The target is a histidine kinase from Pseudomonadota.

Target sequence: MRSAPPQILYIEDNPVNQLVVEELVAQRPHLQLSCSPDGASGLEAARRQHPQLILLDMQLPDMDGYEVMRLLQADALTAGIPCIALSANAMPEDIRRALAAGFAAYWTKPIDFKAFLAGLDERFPADA

Starting antibody Fv: VH: QVQLVQSGAEVKKPGASVKVSCKAFGYISDINIFHWVRQAPGQGLEWVGWILLQLSLINYAQKFQGRVTMTRDTSISTAYMELSRLRSDDTAVYYCARLDLEYNSLEIWGQGTMVTVSS VL: DIQMTQSPSSVSASVGDRVTIACRASESVRSYLNWYQQRPGKAPQLLIYATSNLQSGVPSRFSGSGSGTDFTLTINSLQPEDFATYYCQQGHDTSTTFGGGTKLEIK

Computed backbone of the complex, before any changes:
């Protein structure tokens, strides 16, 4: 029996960004994507879905990305899920802070399509 | 600096179609979403739809479903809007505008294309 | 679609006056509310994005406030160049909508 398709949770409040990322991930049919529109719904989705990766927009309407990360790490059901920060802030201090907080990577916005897909391909190769 | 330059004014008869172009000059990122917005004489702004140039992603306003087609030619950085089965109340200035995806605001606008539908 | 209602539809004012324009959404648009200025014969121009942030080059006499469903644009000490039509626009949905506009006329 083949393993279940890798699940990616994208926590993002901008519905146009959600559509763009959904279309990008659709170019990788072995991956599945779900979206949550805020930190609170994202935390609940992470507990329910047990995704293999969280893509987290650092600017959310209800809480900042660092609070989401703290809450993910505090819950045994979600503490081990790798989480990638997405942010328009590209200062080295912002990147260092995010990595020190336990984010697995820091990806800048606007999204570079090639780099985004390459980052997913590295983590979830199609030819298993 | 991105500039949007639209095609010239058009005069059409009822029942015809019109195709308006919007060419982008300057830096083109991977995410280029162009909105089409029209304005009838003396009236407000009316959203027609948007297209993402780099992907097959299009969103039409429900009012225009079945009459509007948005296409693009990425080799020349150009978006197109075609409106079919024209009526006199389609007389308007048609604008293209590029979306700033961070706040979904229309930061950069073309100069507008006047489309006149008269018998 | 989220309906955007602007009031008043027109206002007459003098240079130096303070004017407030209201925009109401039929459901919450959170902070995704943008304002545009359109001078006669010209394309609209972005004035304020995300409720209260001034676009580059916009004078500080313009300000925006609000949240959720109720938003305002305020112009302090009107200048001759401020006589134009103003539109709100919600960016909350993939299907954007504009308010009906407010025409600001010289008294």

All structures here are computer models, and the effects on binding are predicted from their interfaces rather than measured.

The first design changes heavy Trp50 to Asp and light Tyr32 to His, numbering each chain sequentially. In the starting antibody, our initial reference, the tryptophan rests against target Leu19, while the tyrosine lies against target Asp13 and Asn14 and hydrogen bonds to the former. The design is predicted to bind far worse. It yields no reliable pose, so neither edit can be singled out, though a charge is a plausible misfit beside a leucine.

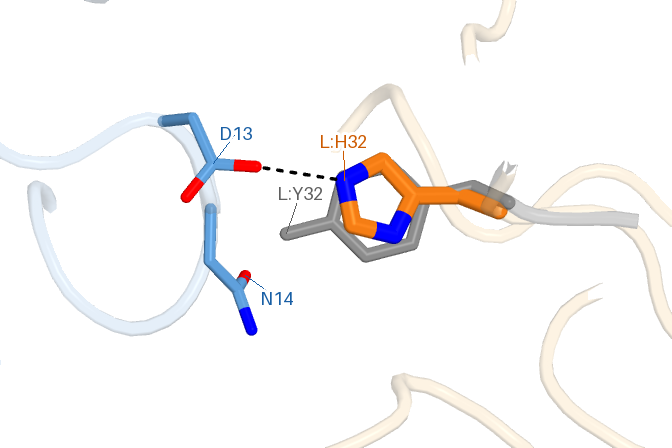
Light Tyr32 to His near target Asp13 and Asn14, with the old side chain gray, the new one orange and target residues blue. The close-ups each come from a single predicted structure, whose polar contacts are dashed; the text counts only contacts that most of the models share.

Next come heavy Leu57 to Val and heavy Asn104 to Asp. The leucine touches target Leu19, and the asparagine hydrogen bonds to target Asn14 while contacting Val16. This pair ranks far lower than the reference, with no dependable structure to inspect. Valine has less reach, and aspartate lacks asparagine's side-chain hydrogen bond donor; either could matter.

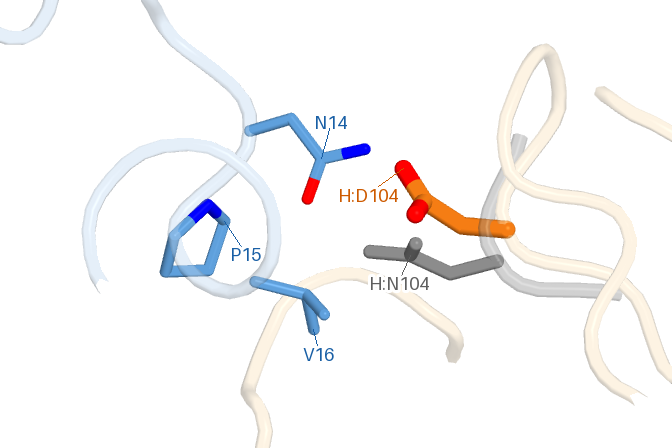
Heavy Asn104 to Asp, overlaid on the reference pose beside target Asn14, Pro15 and Val16.

Another design combines heavy Ile31 to Leu, at a contact with target Ile111 and Phe113, and heavy Asn104 to Pro, at the hydrogen bond to target Asn14. It is expected to be a much weaker binder. Its placement is uncertain, but proline removes the side-chain amide and constrains the backbone, which may disturb heavy CDR3.

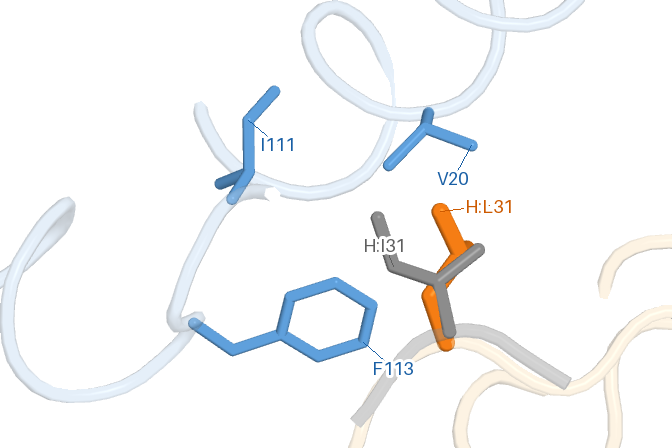
Heavy Ile31 to Leu near target Val20, Ile111 and Phe113.

Heavy Asp30 to Leu is paired with light Thr94 to Tyr. The aspartate sits near the like charge of target Asp112, and the threonine nestles against target Pro15, Val16 and Leu19. The combination is predicted to be very damaging, leaving the starting antibody as the reference. No trustworthy pose emerges, although crowding by the tyrosine could outweigh any relief of charge repulsion.

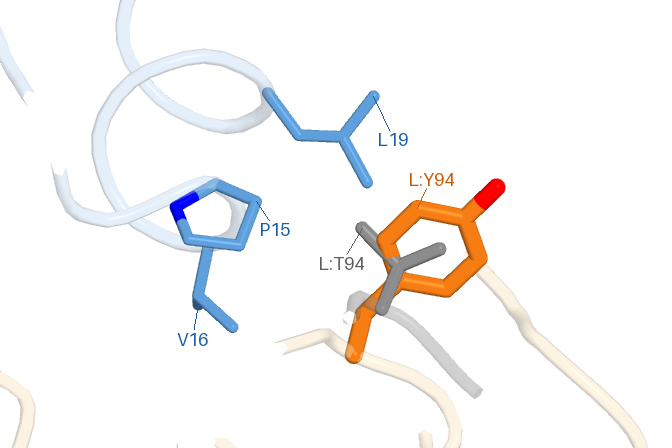
Light Thr94 to Tyr beside target Pro15, Val16 and Leu19.

The next edits are heavy Phe34 to Ile, at a position without stable target contact, and light Tyr32 to Trp, at the ring that meets target Asp13 and Asn14. This design ranks far higher and becomes the reference. The tryptophan covers both residues without the tyrosine's hydrogen bond. Heavy Ser29, Asp30 and Leu52 gain contacts with target Pro110, Asp112 and Val20, respectively, while heavy Leu101 leaves target Asn17 and light Arg30 loses its bond to the target Asp13 backbone. A broader ring or a resettling of the heavy loops may be responsible, but the two edits cannot be separated.

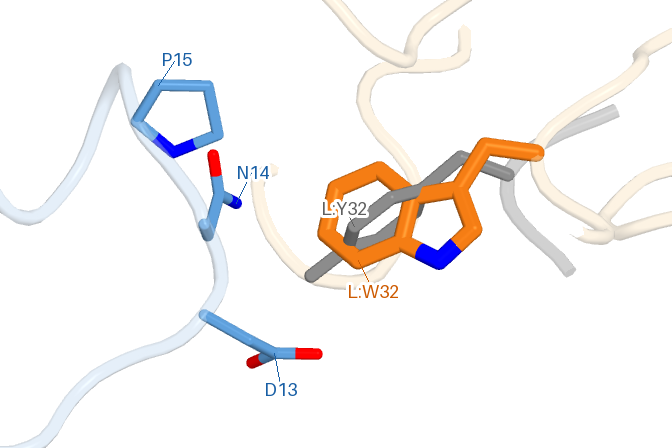
Light Tyr32 to Trp with target Asp13, Asn14 and Pro15.

On this background, light Thr94 to Pro alters the CDR3 residue touching target Pro15, Val16 and Leu19. The design underperforms in silico and is set aside. Proline keeps target Pro15 and Leu19 but loses Val16, and the return of the heavy Leu101 and light Arg30 contacts does not compensate. Its rigid ring may fit this helical patch less well than threonine.

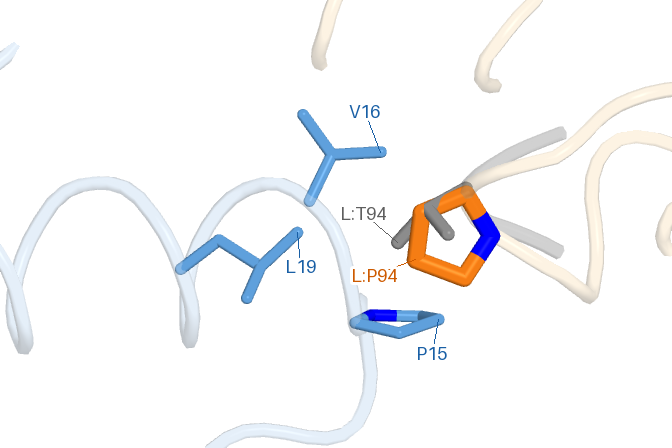
Light Thr94 to Pro beside target Pro15, Val16 and Leu19.

Light Asp93 to Glu lengthens a side chain that only grazes target Pro15. The edit is predicted to be tolerated, with no clear change, and is not carried forward. Glutamate remains just as peripheral, which probably explains the indifference, although heavy Asp30 stops packing against target Asp112.

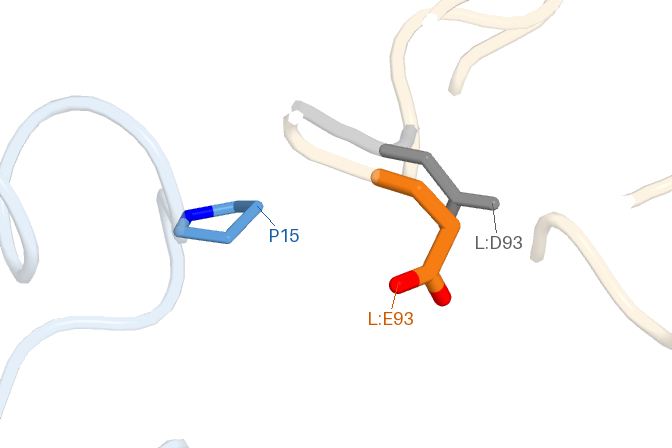
Light Asp93 to Glu near target Pro15.

Heavy Ile31 to Thr changes a CDR1 residue that, in the current reference, contacts target Val20 and Phe113. Predicted to bind better, this design takes over as the reference. Threonine retains only the Phe113 contact, heavy Trp50 gains target Val16, and heavy Asp30 ceases to press against target Asp112. A smaller side chain here may let its neighbors settle more favorably.

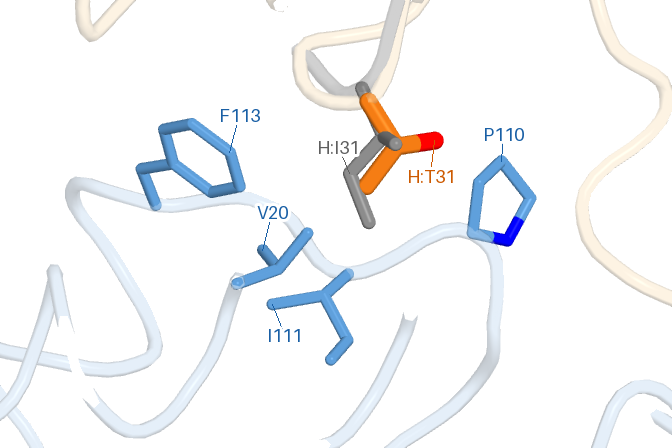
Heavy Ile31 to Thr among target Val20, Pro110, Ile111 and Phe113.

Heavy Asn104 to Tyr replaces the amide that hydrogen bonds to target Asn14. The result is predicted to bind much worse. Tyrosine lies against target Asn14 and Asn17 and hydrogen bonds to the latter, but Asn14 loses both its bond to the heavy Leu101 backbone and its contact with light Trp32. The large ring appears to make its own contacts at the expense of a network spanning both antibody chains.

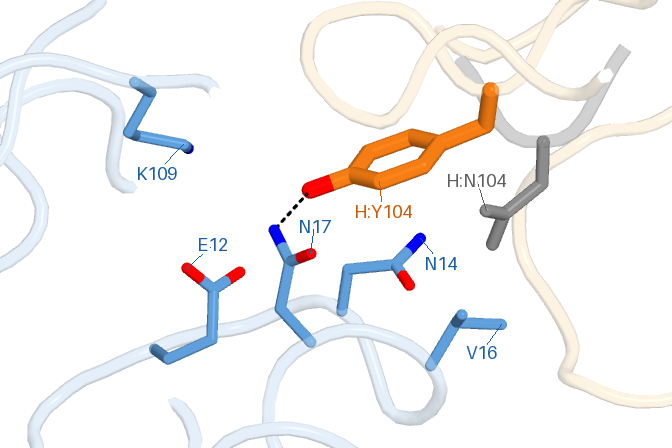
Heavy Asn104 to Tyr with target residues including Asn14, Val16 and Asn17.

Heavy Thr31 to Met comes together with heavy Leu52 to Ser. Both original residues touch target Phe113, and the leucine also meets target Val20. The design ranks lower than the reference. Methionine reaches target Val20, Pro110, Ile111 and Phe113, whereas serine makes no lasting contact, and heavy Leu55 shifts from target Leu24 to Val20. The cost could lie in the lost leucine packing, the extra bulk at heavy position 31, or both.

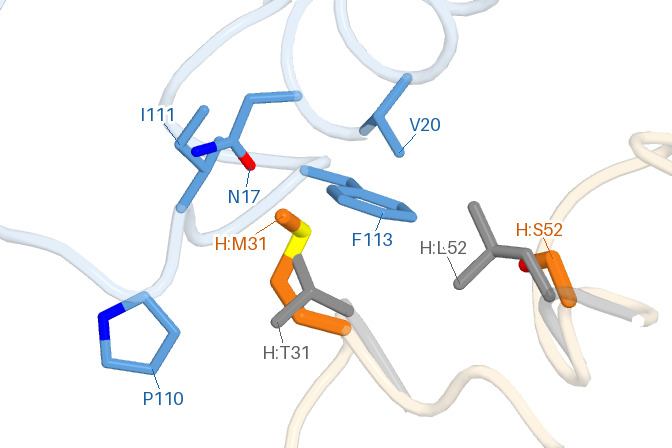
Heavy Thr31 to Met and heavy Leu52 to Ser near target Val20, Pro110, Ile111 and Phe113.

Heavy Leu101 to Gln changes a residue that leans on target Val16 and Asn17 while its backbone bonds to target Asn14. A weaker binder is expected. Glutamine preserves these contacts and even adds a hydrogen bond to target Asn17, but heavy Trp50 loses target Val16. The new bond may not repay the cost of taking a polar amide out of water.

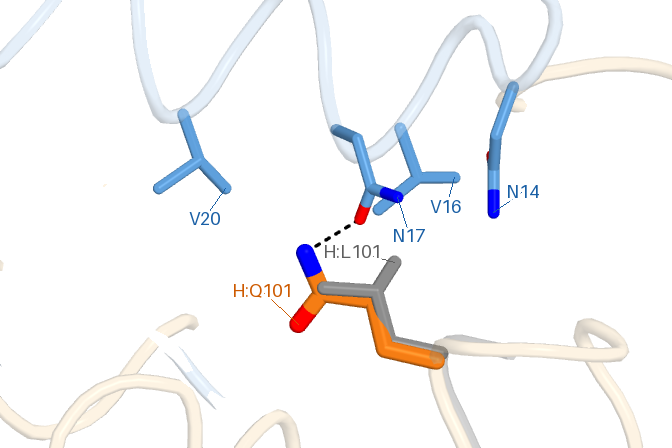
Heavy Leu101 to Gln beside target Asn14, Val16, Asn17 and Val20.

Heavy Asp30 to Trp replaces a residue that lies near the negative charge of target Asp112, touches target Phe113 and hydrogen bonds to its backbone. This edit is predicted to be damaging. Tryptophan spreads over target Pro110, Ile111 and Asp112, giving up the Phe113 interactions, and heavy Ser29 loses target Pro110. The aspartate's backbone bond may be worth more than its charge repulsion costs.

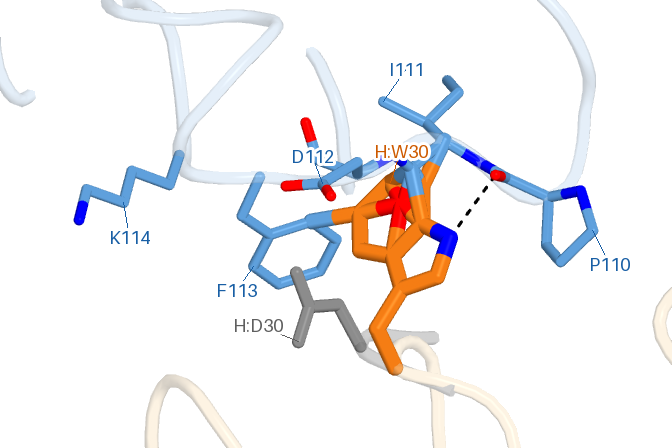
Heavy Asp30 to Trp alongside target Pro110 through Lys114.

The next design carries heavy Trp50 to Tyr and heavy Leu101 to His. The tryptophan covers target Val16 and Leu19; the leucine contacts target Val16 and Asn17 and bonds through its backbone to Asn14. In silico, the pair underperforms by a wide margin. Tyrosine only brushes target Leu19, while histidine keeps the backbone bond and adds one to target Asn17 but leaves Val16. Among other shifts, heavy Leu99 and Asn104 pick up target Val16, while heavy Leu52 loses target Val20 and light Thr94 loses target Pro15. Poorer nonpolar packing along this helix is a likely cause.

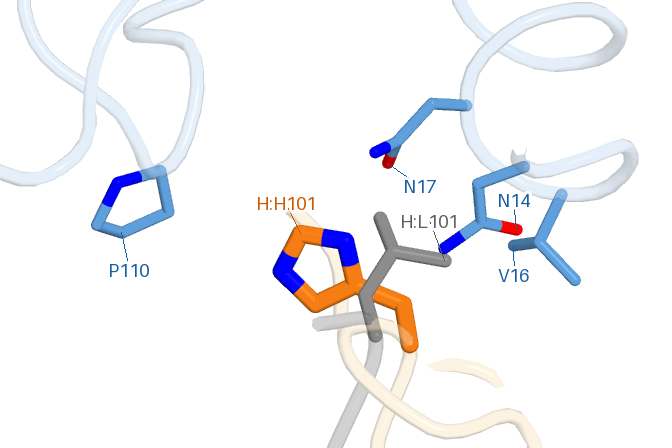
Heavy Leu101 to His with target Asn14, Val16, Asn17 and Pro110.

Heavy Glu102 to Gln is combined with heavy Asn104 to Tyr. The glutamate skims target Asn14 and Gln59, and the asparagine bonds to Asn14. This design ranks far lower. Glutamine reaches target Ala88, and new hydrogen bonds link light Trp32 to target Asp13 and the light Gly91 backbone to target Asn14. Yet the tyrosine again bonds to target Asn17 while Asn14 parts from heavy Leu101 and light Trp32, suggesting the same disruption as with tyrosine alone.

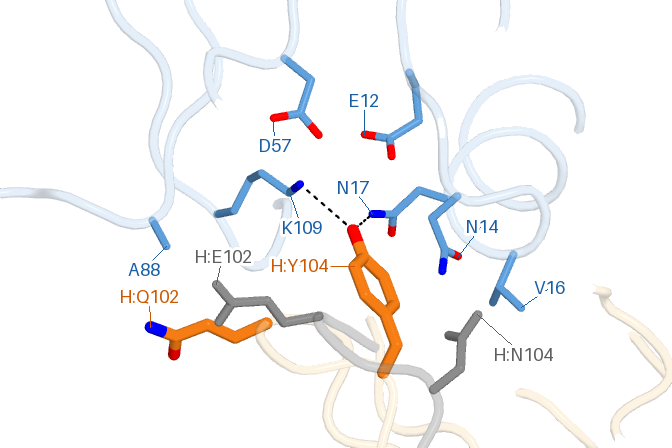
Heavy Asn104 to Tyr and heavy Glu102 to Gln with target residues including Asn14, Asn17 and Ala88.

Heavy Leu53 to Ile alters a CDR2 residue with no consistent target contact. The design ranks about the same, and the reference stands. Isoleucine also stays clear of the target, so the different branching probably matters little.

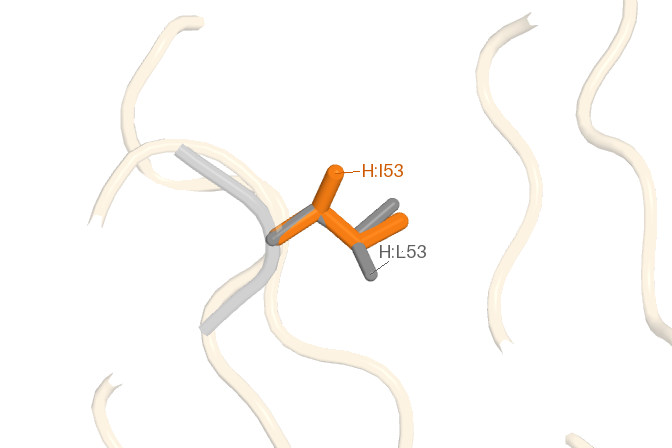
Heavy Leu53 to Ile, with no target residue close enough to show.

Heavy Asn32 to Leu and heavy Ser56 to Gly change residues in CDR1 and CDR2, neither in steady contact with the target. The pair is predicted to be advantageous and becomes the reference. Neither new residue engages the target, so contacts do not explain the gain; an effect on loop shape from either edit is possible.

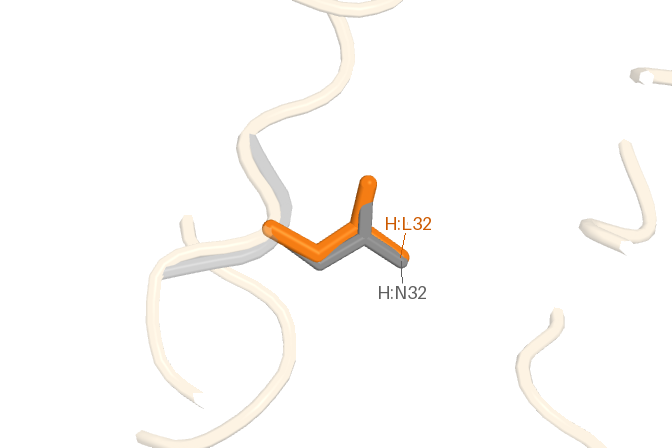
Heavy Asn32 to Leu, with no target residue near enough to be drawn.

This last design is the best overall and is predicted to bind far better than the start, with a confidently modelled interface. It carries heavy Ile31 to Thr, Asn32 to Leu, Phe34 to Ile and Ser56 to Gly, together with light Tyr32 to Trp.

Final antibody Fv: VH: QVQLVQSGAEVKKPGASVKVSCKAFGYISDTLIIHWVRQAPGQGLEWVGWILLQLGLINYAQKFQGRVTMTRDTSISTAYMELSRLRSDDTAVYYCARLDLEYNSLEIWGQGTMVTVSS VL: DIQMTQSPSSVSASVGDRVTIACRASESVRSWLNWYQQRPGKAPQLLIYATSNLQSGVPSRFSGSGSGTDFTLTINSLQPEDFATYYCQQGHDTSTTFGGGTKLEIK

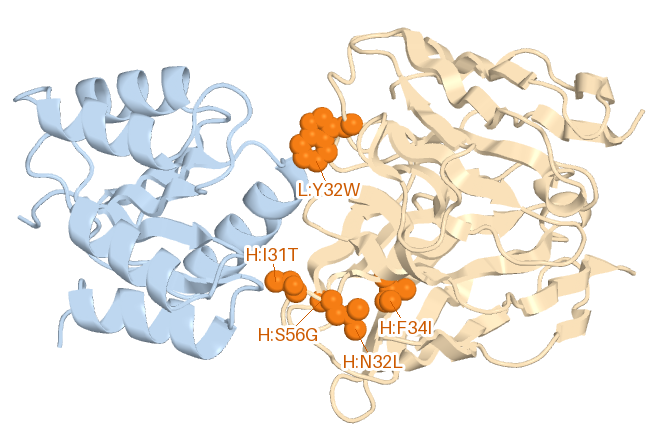
The final complex, with the target pale blue, the antibody pale orange and side chains that differ from the start as orange spheres.

Against this target, the predictions favor a binder that serves three patches. At target Asp13 and Asn14, they favor a compact amide at heavy Asn104, the backbone hydrogen bond of heavy Leu101, and an aromatic face at light Trp32, whose apparent benefit comes together with heavy Ile34. Along the target helix from Pro15 to Leu24, they favor nonpolar packing by heavy Trp50, Leu52, Leu55, Leu57 and Leu101, with a small threonine at light position 94. Around target Phe113, they favor a modest side chain at heavy Thr31 and a hydrogen bond acceptor at heavy Asp30, despite the nearby like charge.

The predictions argue against bulky rings at heavy positions 30 and 104, proline at light position 94, and polar replacements for the residues covering the helix. An added contact tends not to help when existing ones are displaced, so each edit is best judged by what happens across the whole modelled interface.